Mutating a nanobody against a bacterial PH domain-containing protein

The surface covered by this nanobody centred on an exposed strand of its target, a PH domain-containing protein from Bacillaceae, and extended over neighbouring loops and a nearby helix. Both the structures and the outcomes described here came from computation, and no affinity was measured.

Target sequence: MQVTTQQIKQMLKEDEQLLATRRCSLLTYIFTFTPRPGVLAATTERLMFVGDYLIQPGELVETYDYTTIQKFRLKRGLFYPRFSLKVKGDQVQFKYLSDSQPQAFIELVNAQRKHVR

Starting nanobody sequence: QVQLQESGGGLVQAGGSLRLSCAASERLSSFAGMGWFRQGPGKEREFAAAILMDVRYTYYADSVKGRFTISRDNDKNTVYLQMNSLKPDDTAVYYCAAQRKRPSGTRFFLGGMNYWGQGTQVTVSS

Computed backbone of the complex, before any changes:
Amino acid sequence: MQVTTQQIKQMLKEDEQLLATRRCSLLTYIFTFTPRPGVLAATTERLMFVGDYLIQPGELVETYDYTTIQKFRLKRGLFYPRFSLKVKGDQVQFKYLSDSQPQAFIELVNAQRKHVR
Amino acid sequence: QVQLQESGGGLVQAGGSLRLSCAASERLSSFAGMGWFRQGPGKEREFAAAILMDVRYTYYADSVKGRFTISRDNDKNTVYLQMNSLKPDDTAVYYCAAQRKRPSGTRFFLGGMNYWGQGTQVTVSS
């Protein structure tokens, strides 16, 4: 079942607002050959990936506080554009599935990173 | 070296209530999520309830939804399971479990519990 914007909003903190979303697939070290479909959400405090689910939303949730992000950029050269996220000790990639404005998402997120610094 | 200690189990009549506690040896903010699993007589261990630490989200198995409530007290490093309207089928050993955060970010997935308590017995008589 696909996670919805309303379900993501219900997961946010009291003062946290959802700014933008992009449907994508998470690549993890455990699931490199089986990407996990879901939504990458930019909020006023963090990036958040919420996976699509079998029973209930939140079966897979990853959060990345903006202060821990070292680099967030678009990479090209394969079948899909990819968001590349460098965090302390990790690098995470999100395969783009159906999005017409990847650069706008990158710019929004990086503006939020500067704002919270 | 995370220690999880369950308490609050016991014998209760059908229709009754119990509150289980799970005290952690670390602050709850060091975990991505915590939860309760149970193992009834002759059954496999099954999920009951979980709470995520960095997002406002709680999980319940269908068999306990509406009757059980998971909550936390950050000051006491403790997670609770309030069990109401108990049935004989709820008889089980209840295990507290936790999933640790990574240093760079938080990943939670339901099947990724790293630490387990020793369990507390709940027996529901008819």

Residues are numbered sequentially along each chain, without an antibody numbering scheme. In the starting model, the binder's CDR3 ran alongside the target strand, making backbone hydrogen bonds with target E59, V61 and T63, while CDR2 lay against target M11 and the loop from Q56 to E59. Every mutation was in the binder, and each variant was compared with the baseline, the best design up to that point.

The first variant combined L52Q in CDR2 with T106V in CDR3. L52 had rested against target V61, and T106 had shared a backbone hydrogen bond with target T63. The pair was expected to reduce affinity sharply. No reliable binding pose emerged, and the loss could not be assigned to either mutation.

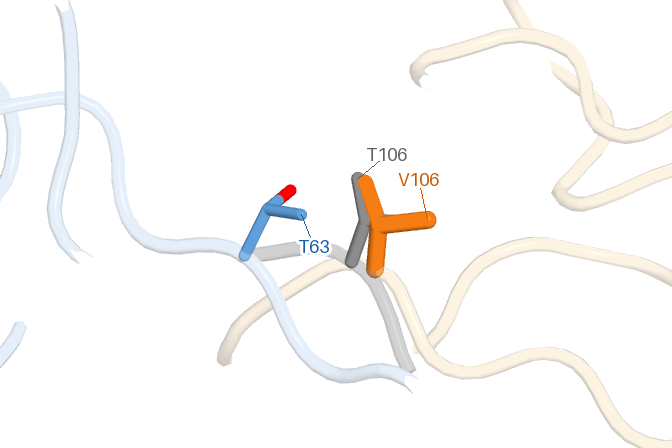
T106V is shown near target T63, with the old side chain in gray, the new one in orange and target residues in blue. Only one of the repeated predictions is pictured each time, with dashes for its possible hydrogen bonds; the text counts only contacts that most of the models share.

S104T added a methyl group to a CDR3 serine that touched target V87 and K88 and hydrogen-bonded to D90. Predicted affinity was essentially unchanged, and the baseline stayed. Threonine touched all three residues without the hydrogen bond, suggesting that this bond was dispensable or offset by packing.

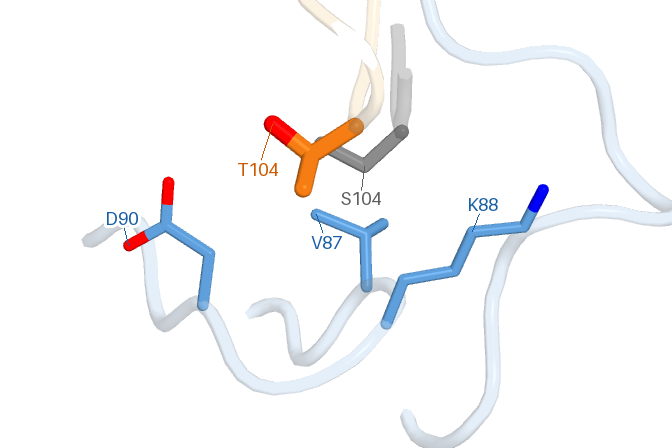
S104T is shown with target V87, K88 and D90.

R107L replaced a CDR3 arginine that lay against target T28 and E62 and formed a salt bridge with the latter. This variant was a much poorer predicted binder. It could not be placed on the target with confidence, perhaps because leucine offered the glutamate no charged partner.

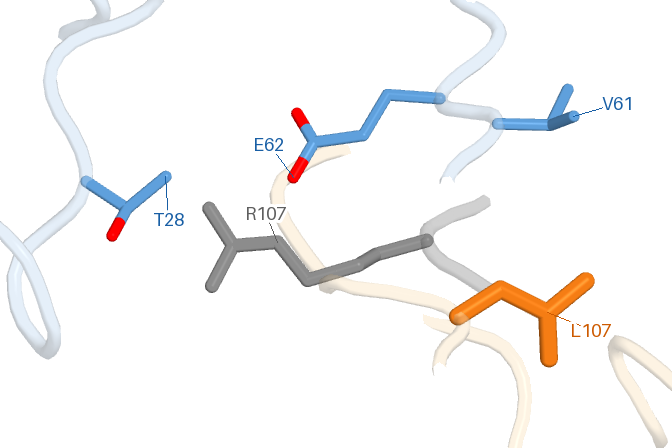
R107L, overlaid on the earlier design's pose, is shown with target T28, V61 and E62.

T106H and F108W enlarged two CDR3 residues whose backbones bonded to target T63 and V61, respectively. Together they were expected to reduce affinity. The pose again became uncertain. Bulkier side chains can disturb backbone pairing, but there was no dependable structure to support that explanation.

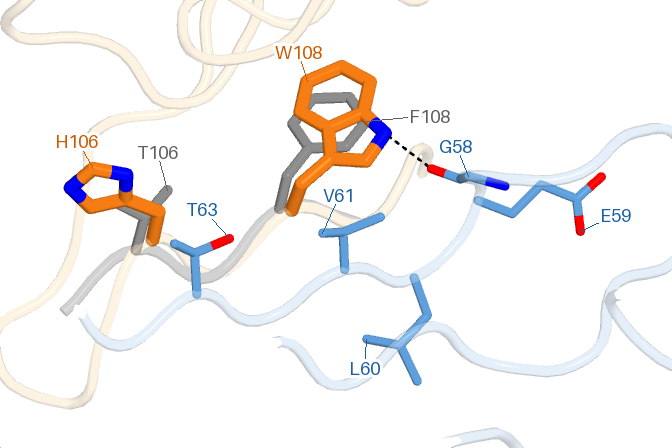
F108W and T106H are shown with target G58, E59, L60, V61 and T63.

Y59I changed a CDR2 tyrosine that touched target Q56, G58 and E59 and hydrogen-bonded to the backbone of the last two. The result was a far better predicted binder, which became the baseline. Isoleucine made no consistent contact with the target in this model, so the contacts did not explain the gain. A residue with many interactions was evidently still worth testing.

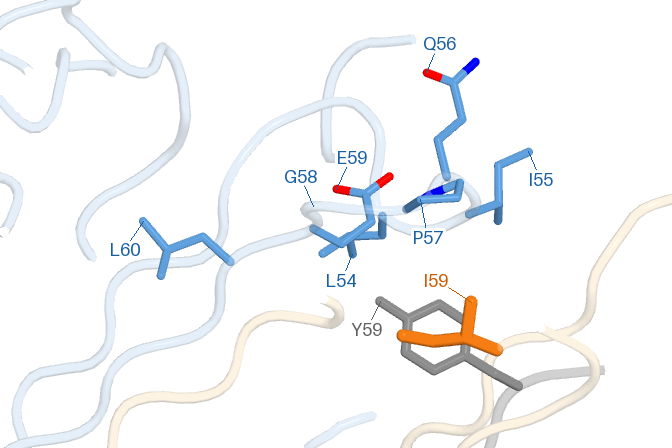
Y59I is shown beside target residues L54 through L60.

On this baseline, V55F and I59W put two aromatic residues into CDR2. V55 had touched target M11, while I59 had no lasting partner. A large reduction in affinity was expected. F55 reached target M11, R46, M48, V61 and T63, and W59 reached Q56 and G58, but binder L52 lost target V61 and binder R56 lost target M11. One or both rings may have crowded their neighbours out of place.

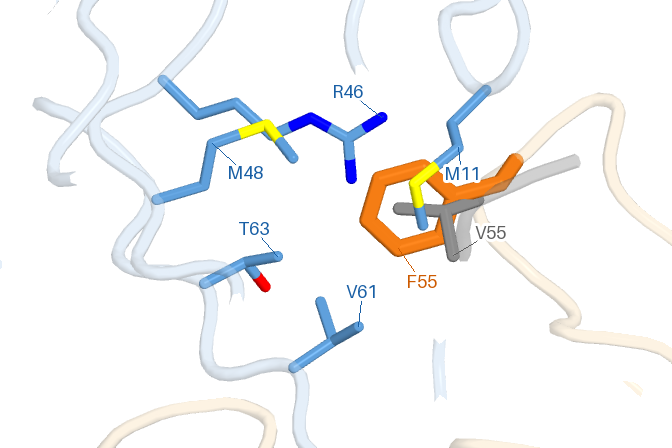
V55F is shown with target M11, R46, M48, V61 and T63.

The next variant paired V55L with G105F. V55 had contacted target M11, and G105, in CDR3, had only grazed target T63 and Y64. These mutations were expected to enhance affinity, and both were carried forward. L55 extended to target M48 and V61 while keeping M11, and F105 settled against E62, Y64, D90 and V92. Binder T58 also gained a backbone hydrogen bond to target Q56, although binder R56 left M11. Better coverage of nonpolar surface probably helped, but neither mutation was tested alone.

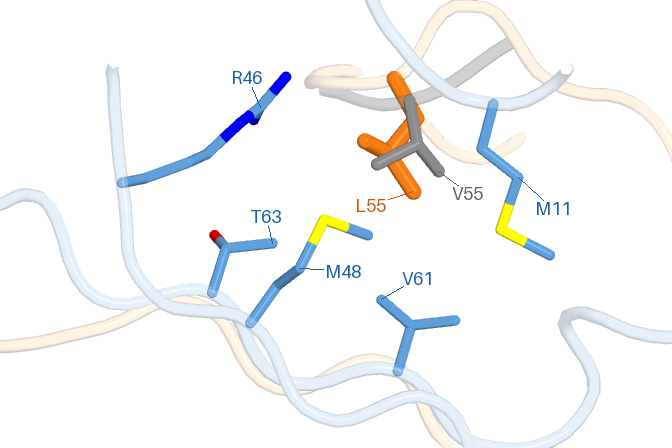
V55L is shown with target M11, R46, M48, V61 and T63.

I59L rearranged the branching of a side chain that now lay against target Q56 and G58. The variant was about as good a predicted binder as the baseline, which was retained. Leucine added a contact with target E59, while binder L55 lost target V61. Either aliphatic shape appeared acceptable here.

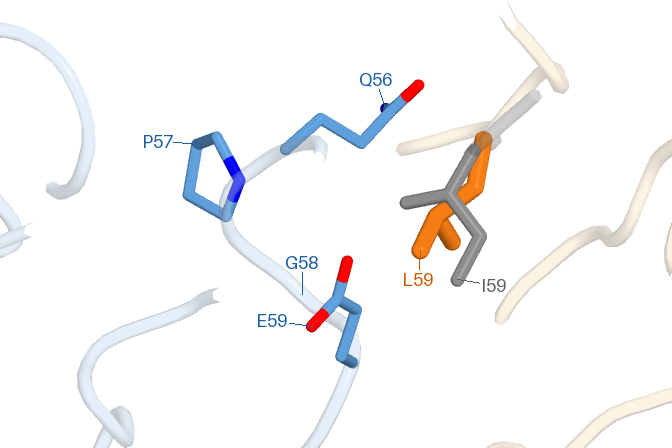
I59L is shown with target Q56, P57, G58 and E59.

F109D introduced a negative charge where a CDR3 phenylalanine had leaned on target R36 and L60. It gave a better predicted binder and entered the baseline. Aspartate kept the L60 contact and formed a salt bridge with R36, the likely source of the gain. Binder Y57 also acquired a hydrogen bond to target Q56. Binder R107 now sat close to target R36, and the new acid may have eased the repulsion between them.

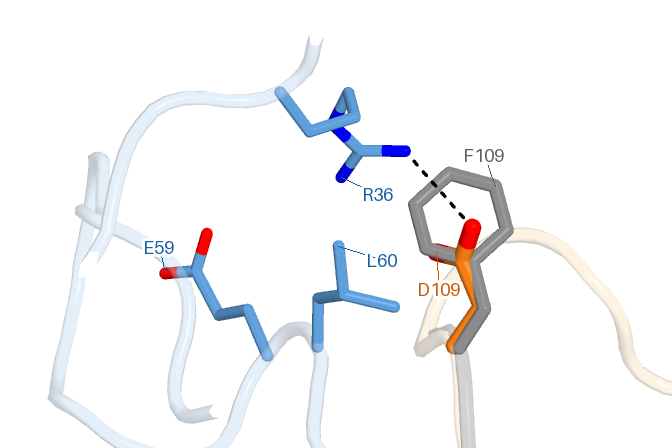
F109D is shown with target R36, E59 and L60.

R107F exchanged that arginine, which touched target L60 and formed a salt bridge with E62, for an aromatic ring. The mutation was expected to reduce affinity greatly. Phenylalanine contacted target Y29, I30, F31, L60 and E62, but the salt bridge was gone. Together with the leucine result, this suggested that hydrophobic packing could not replace the charge pair.

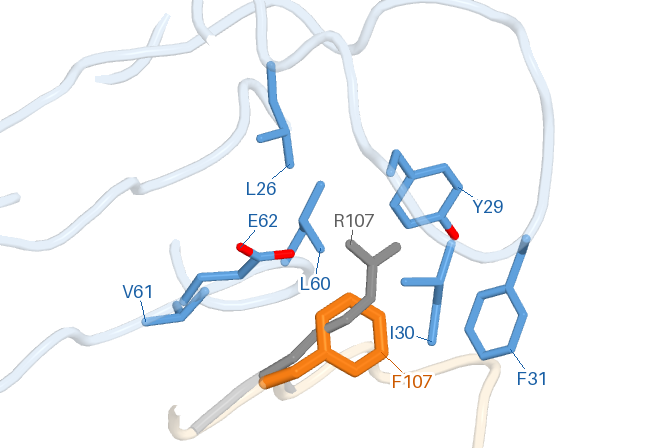
R107F is shown with target L26, Y29, I30, F31, L60, V61 and E62.

L55R was then combined with F105L. L55 had lain against target M48 and V61, and F105 against E62, Y64, D90 and V92. The combination made a far poorer predicted binder. R55 abandoned both nonpolar partners for target M11 and K13 and approached the positively charged R46, while L105 fell short of V92. Repulsion and lost packing were both plausible causes.

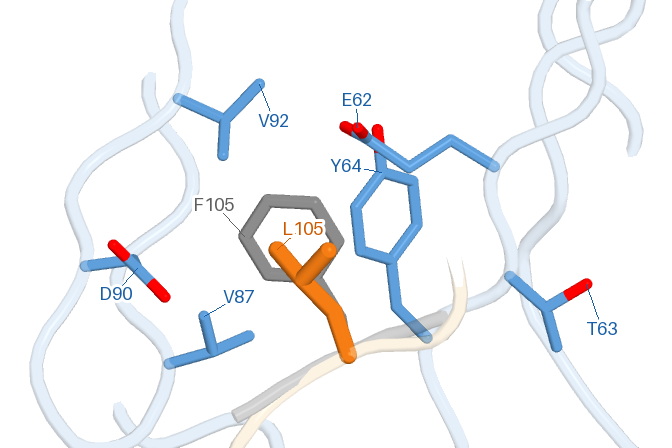
F105L is shown with target E62, T63, Y64, V87, D90 and V92.

L52S and L55V shortened two CDR2 leucines, both of which touched target V61, with L55 also reaching M48. Expected affinity fell steeply. Serine had no consistent target contact, valine touched M11 and V61 but missed M48, and binder Y57 lost its hydrogen bond to target Q56. The smaller residues probably left this hydrophobic patch underfilled.

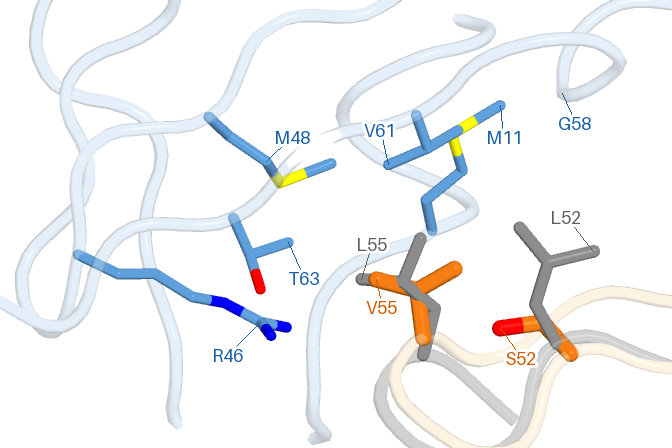
L55V and L52S are shown with target M11, R46, M48, G58, V61 and T63.

L52A, on its own, trimmed the leucine resting on target V61 to a methyl group. This was expected to reduce affinity. Alanine no longer held contact with the target, and CDR2 gained backbone bonds to target R46 and M11 while binder Y57 and T58 lost theirs to target Q56. L52 may therefore have helped position the loop as well as cover V61.

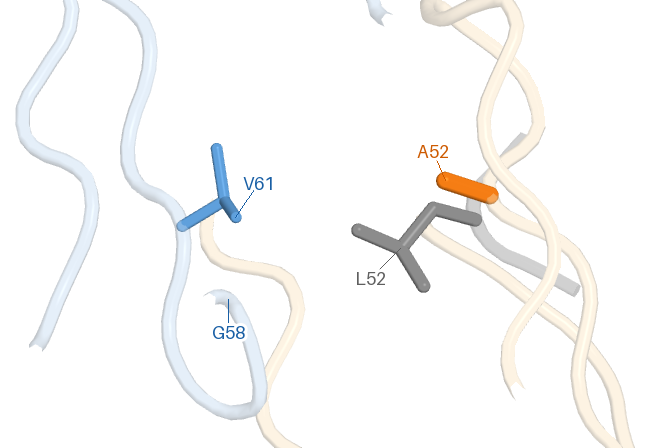
L52A is shown with target G58 and V61.

R102G removed a CDR3 side chain that formed a salt bridge with target D90. Predicted affinity hardly moved, and the baseline kept its arginine. Glycine made no persistent contact, and binder F105 also lost touch with D90. Salt bridges exposed to water often contribute little, which might explain why this one mattered less than the bridge to E62 appeared to.

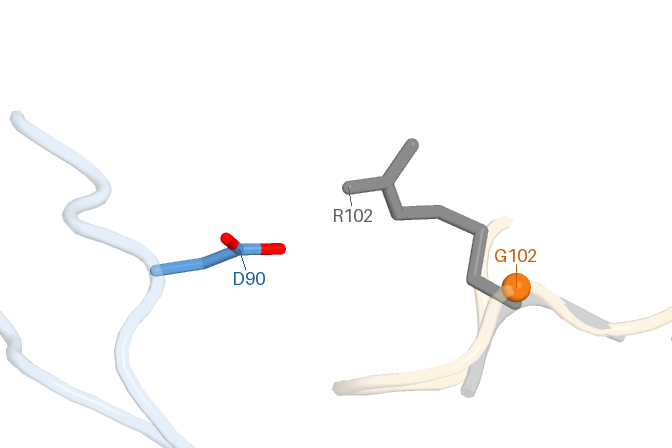
R102G is shown with target D90.

L52H placed a polar ring where leucine had contacted target V61. The variant was neither a better nor a poorer predicted binder, so leucine stayed. Histidine maintained the V61 contact, touched target G58 and hydrogen-bonded to its backbone. Reaching V61 seemed to matter more than being strictly nonpolar.

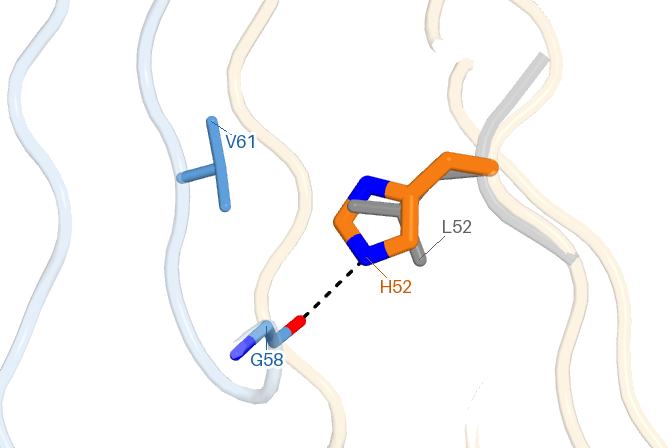
L52H is shown with target G58 and V61.

L55I was paired with S104D. L55 had covered target M48 and V61, and S104 had touched and hydrogen-bonded to target D90. This variant was a poorer predicted binder. Isoleucine contacted M11 and V61 but not M48, and D104 put a negative charge beside the acidic D90. Either effect could have accounted for the decline.

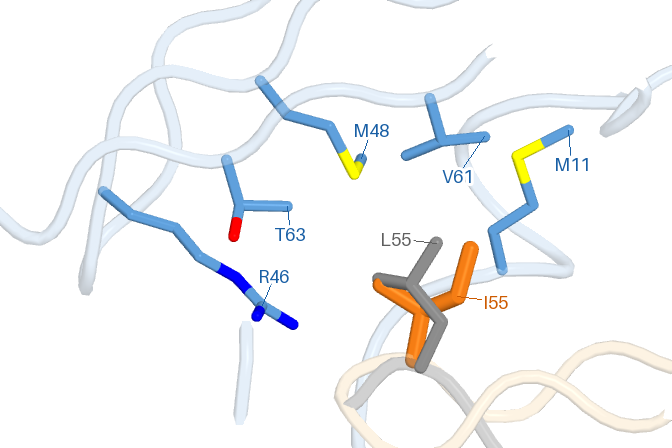
L55I is shown with target M11, R46, M48, V61 and T63.

The best design overall carried V55L, Y59I, G105F and F109D. It was a far better predicted binder than the starting nanobody, and its interface was modelled with confidence.

Final nanobody sequence: QVQLQESGGGLVQAGGSLRLSCAASERLSSFAGMGWFRQGPGKEREFAAAILMDLRYTIYADSVKGRFTISRDNDKNTVYLQMNSLKPDDTAVYYCAAQRKRPSFTRFDLGGMNYWGQGTQVTVSS

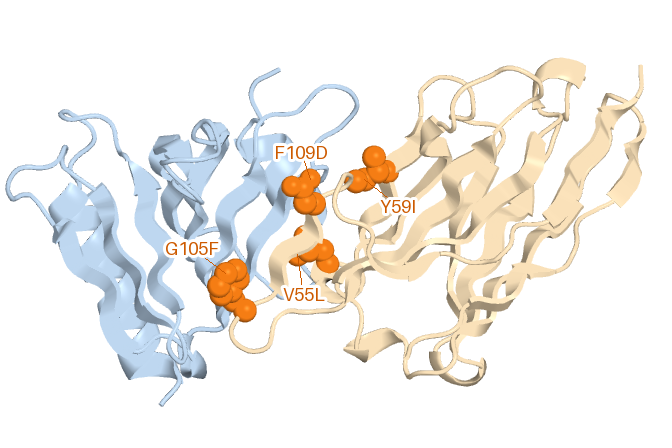
The final complex is shown with the target in pale blue, the binder in pale orange and the side chains that differ from the start as orange spheres.

Against this target, the predictions favored a CDR3 whose backbone at positions 106, 108 and 110 bonded to target T63, V61 and E59, flanked by complementary charges: arginine at 107 for target E62 and aspartate at 109 for target R36. Phenylalanine at 105, against target Y64 and V92, and leucine at 55, against target M48 and V61, were favored as a pair. Position 52 did best with leucine or histidine reaching target V61, and position 59 with isoleucine or leucine beside target Q56 and G58. Position 102 tolerated glycine, and 104 tolerated threonine.

The predictions argued against hydrophobic replacements at 107 and very small residues at 52. Less certainly, because these mutations came in pairs, they also disfavored large rings at 55 and 59, substitutions at 106 and 108, a positive charge near target R46 and a negative one beside target D90.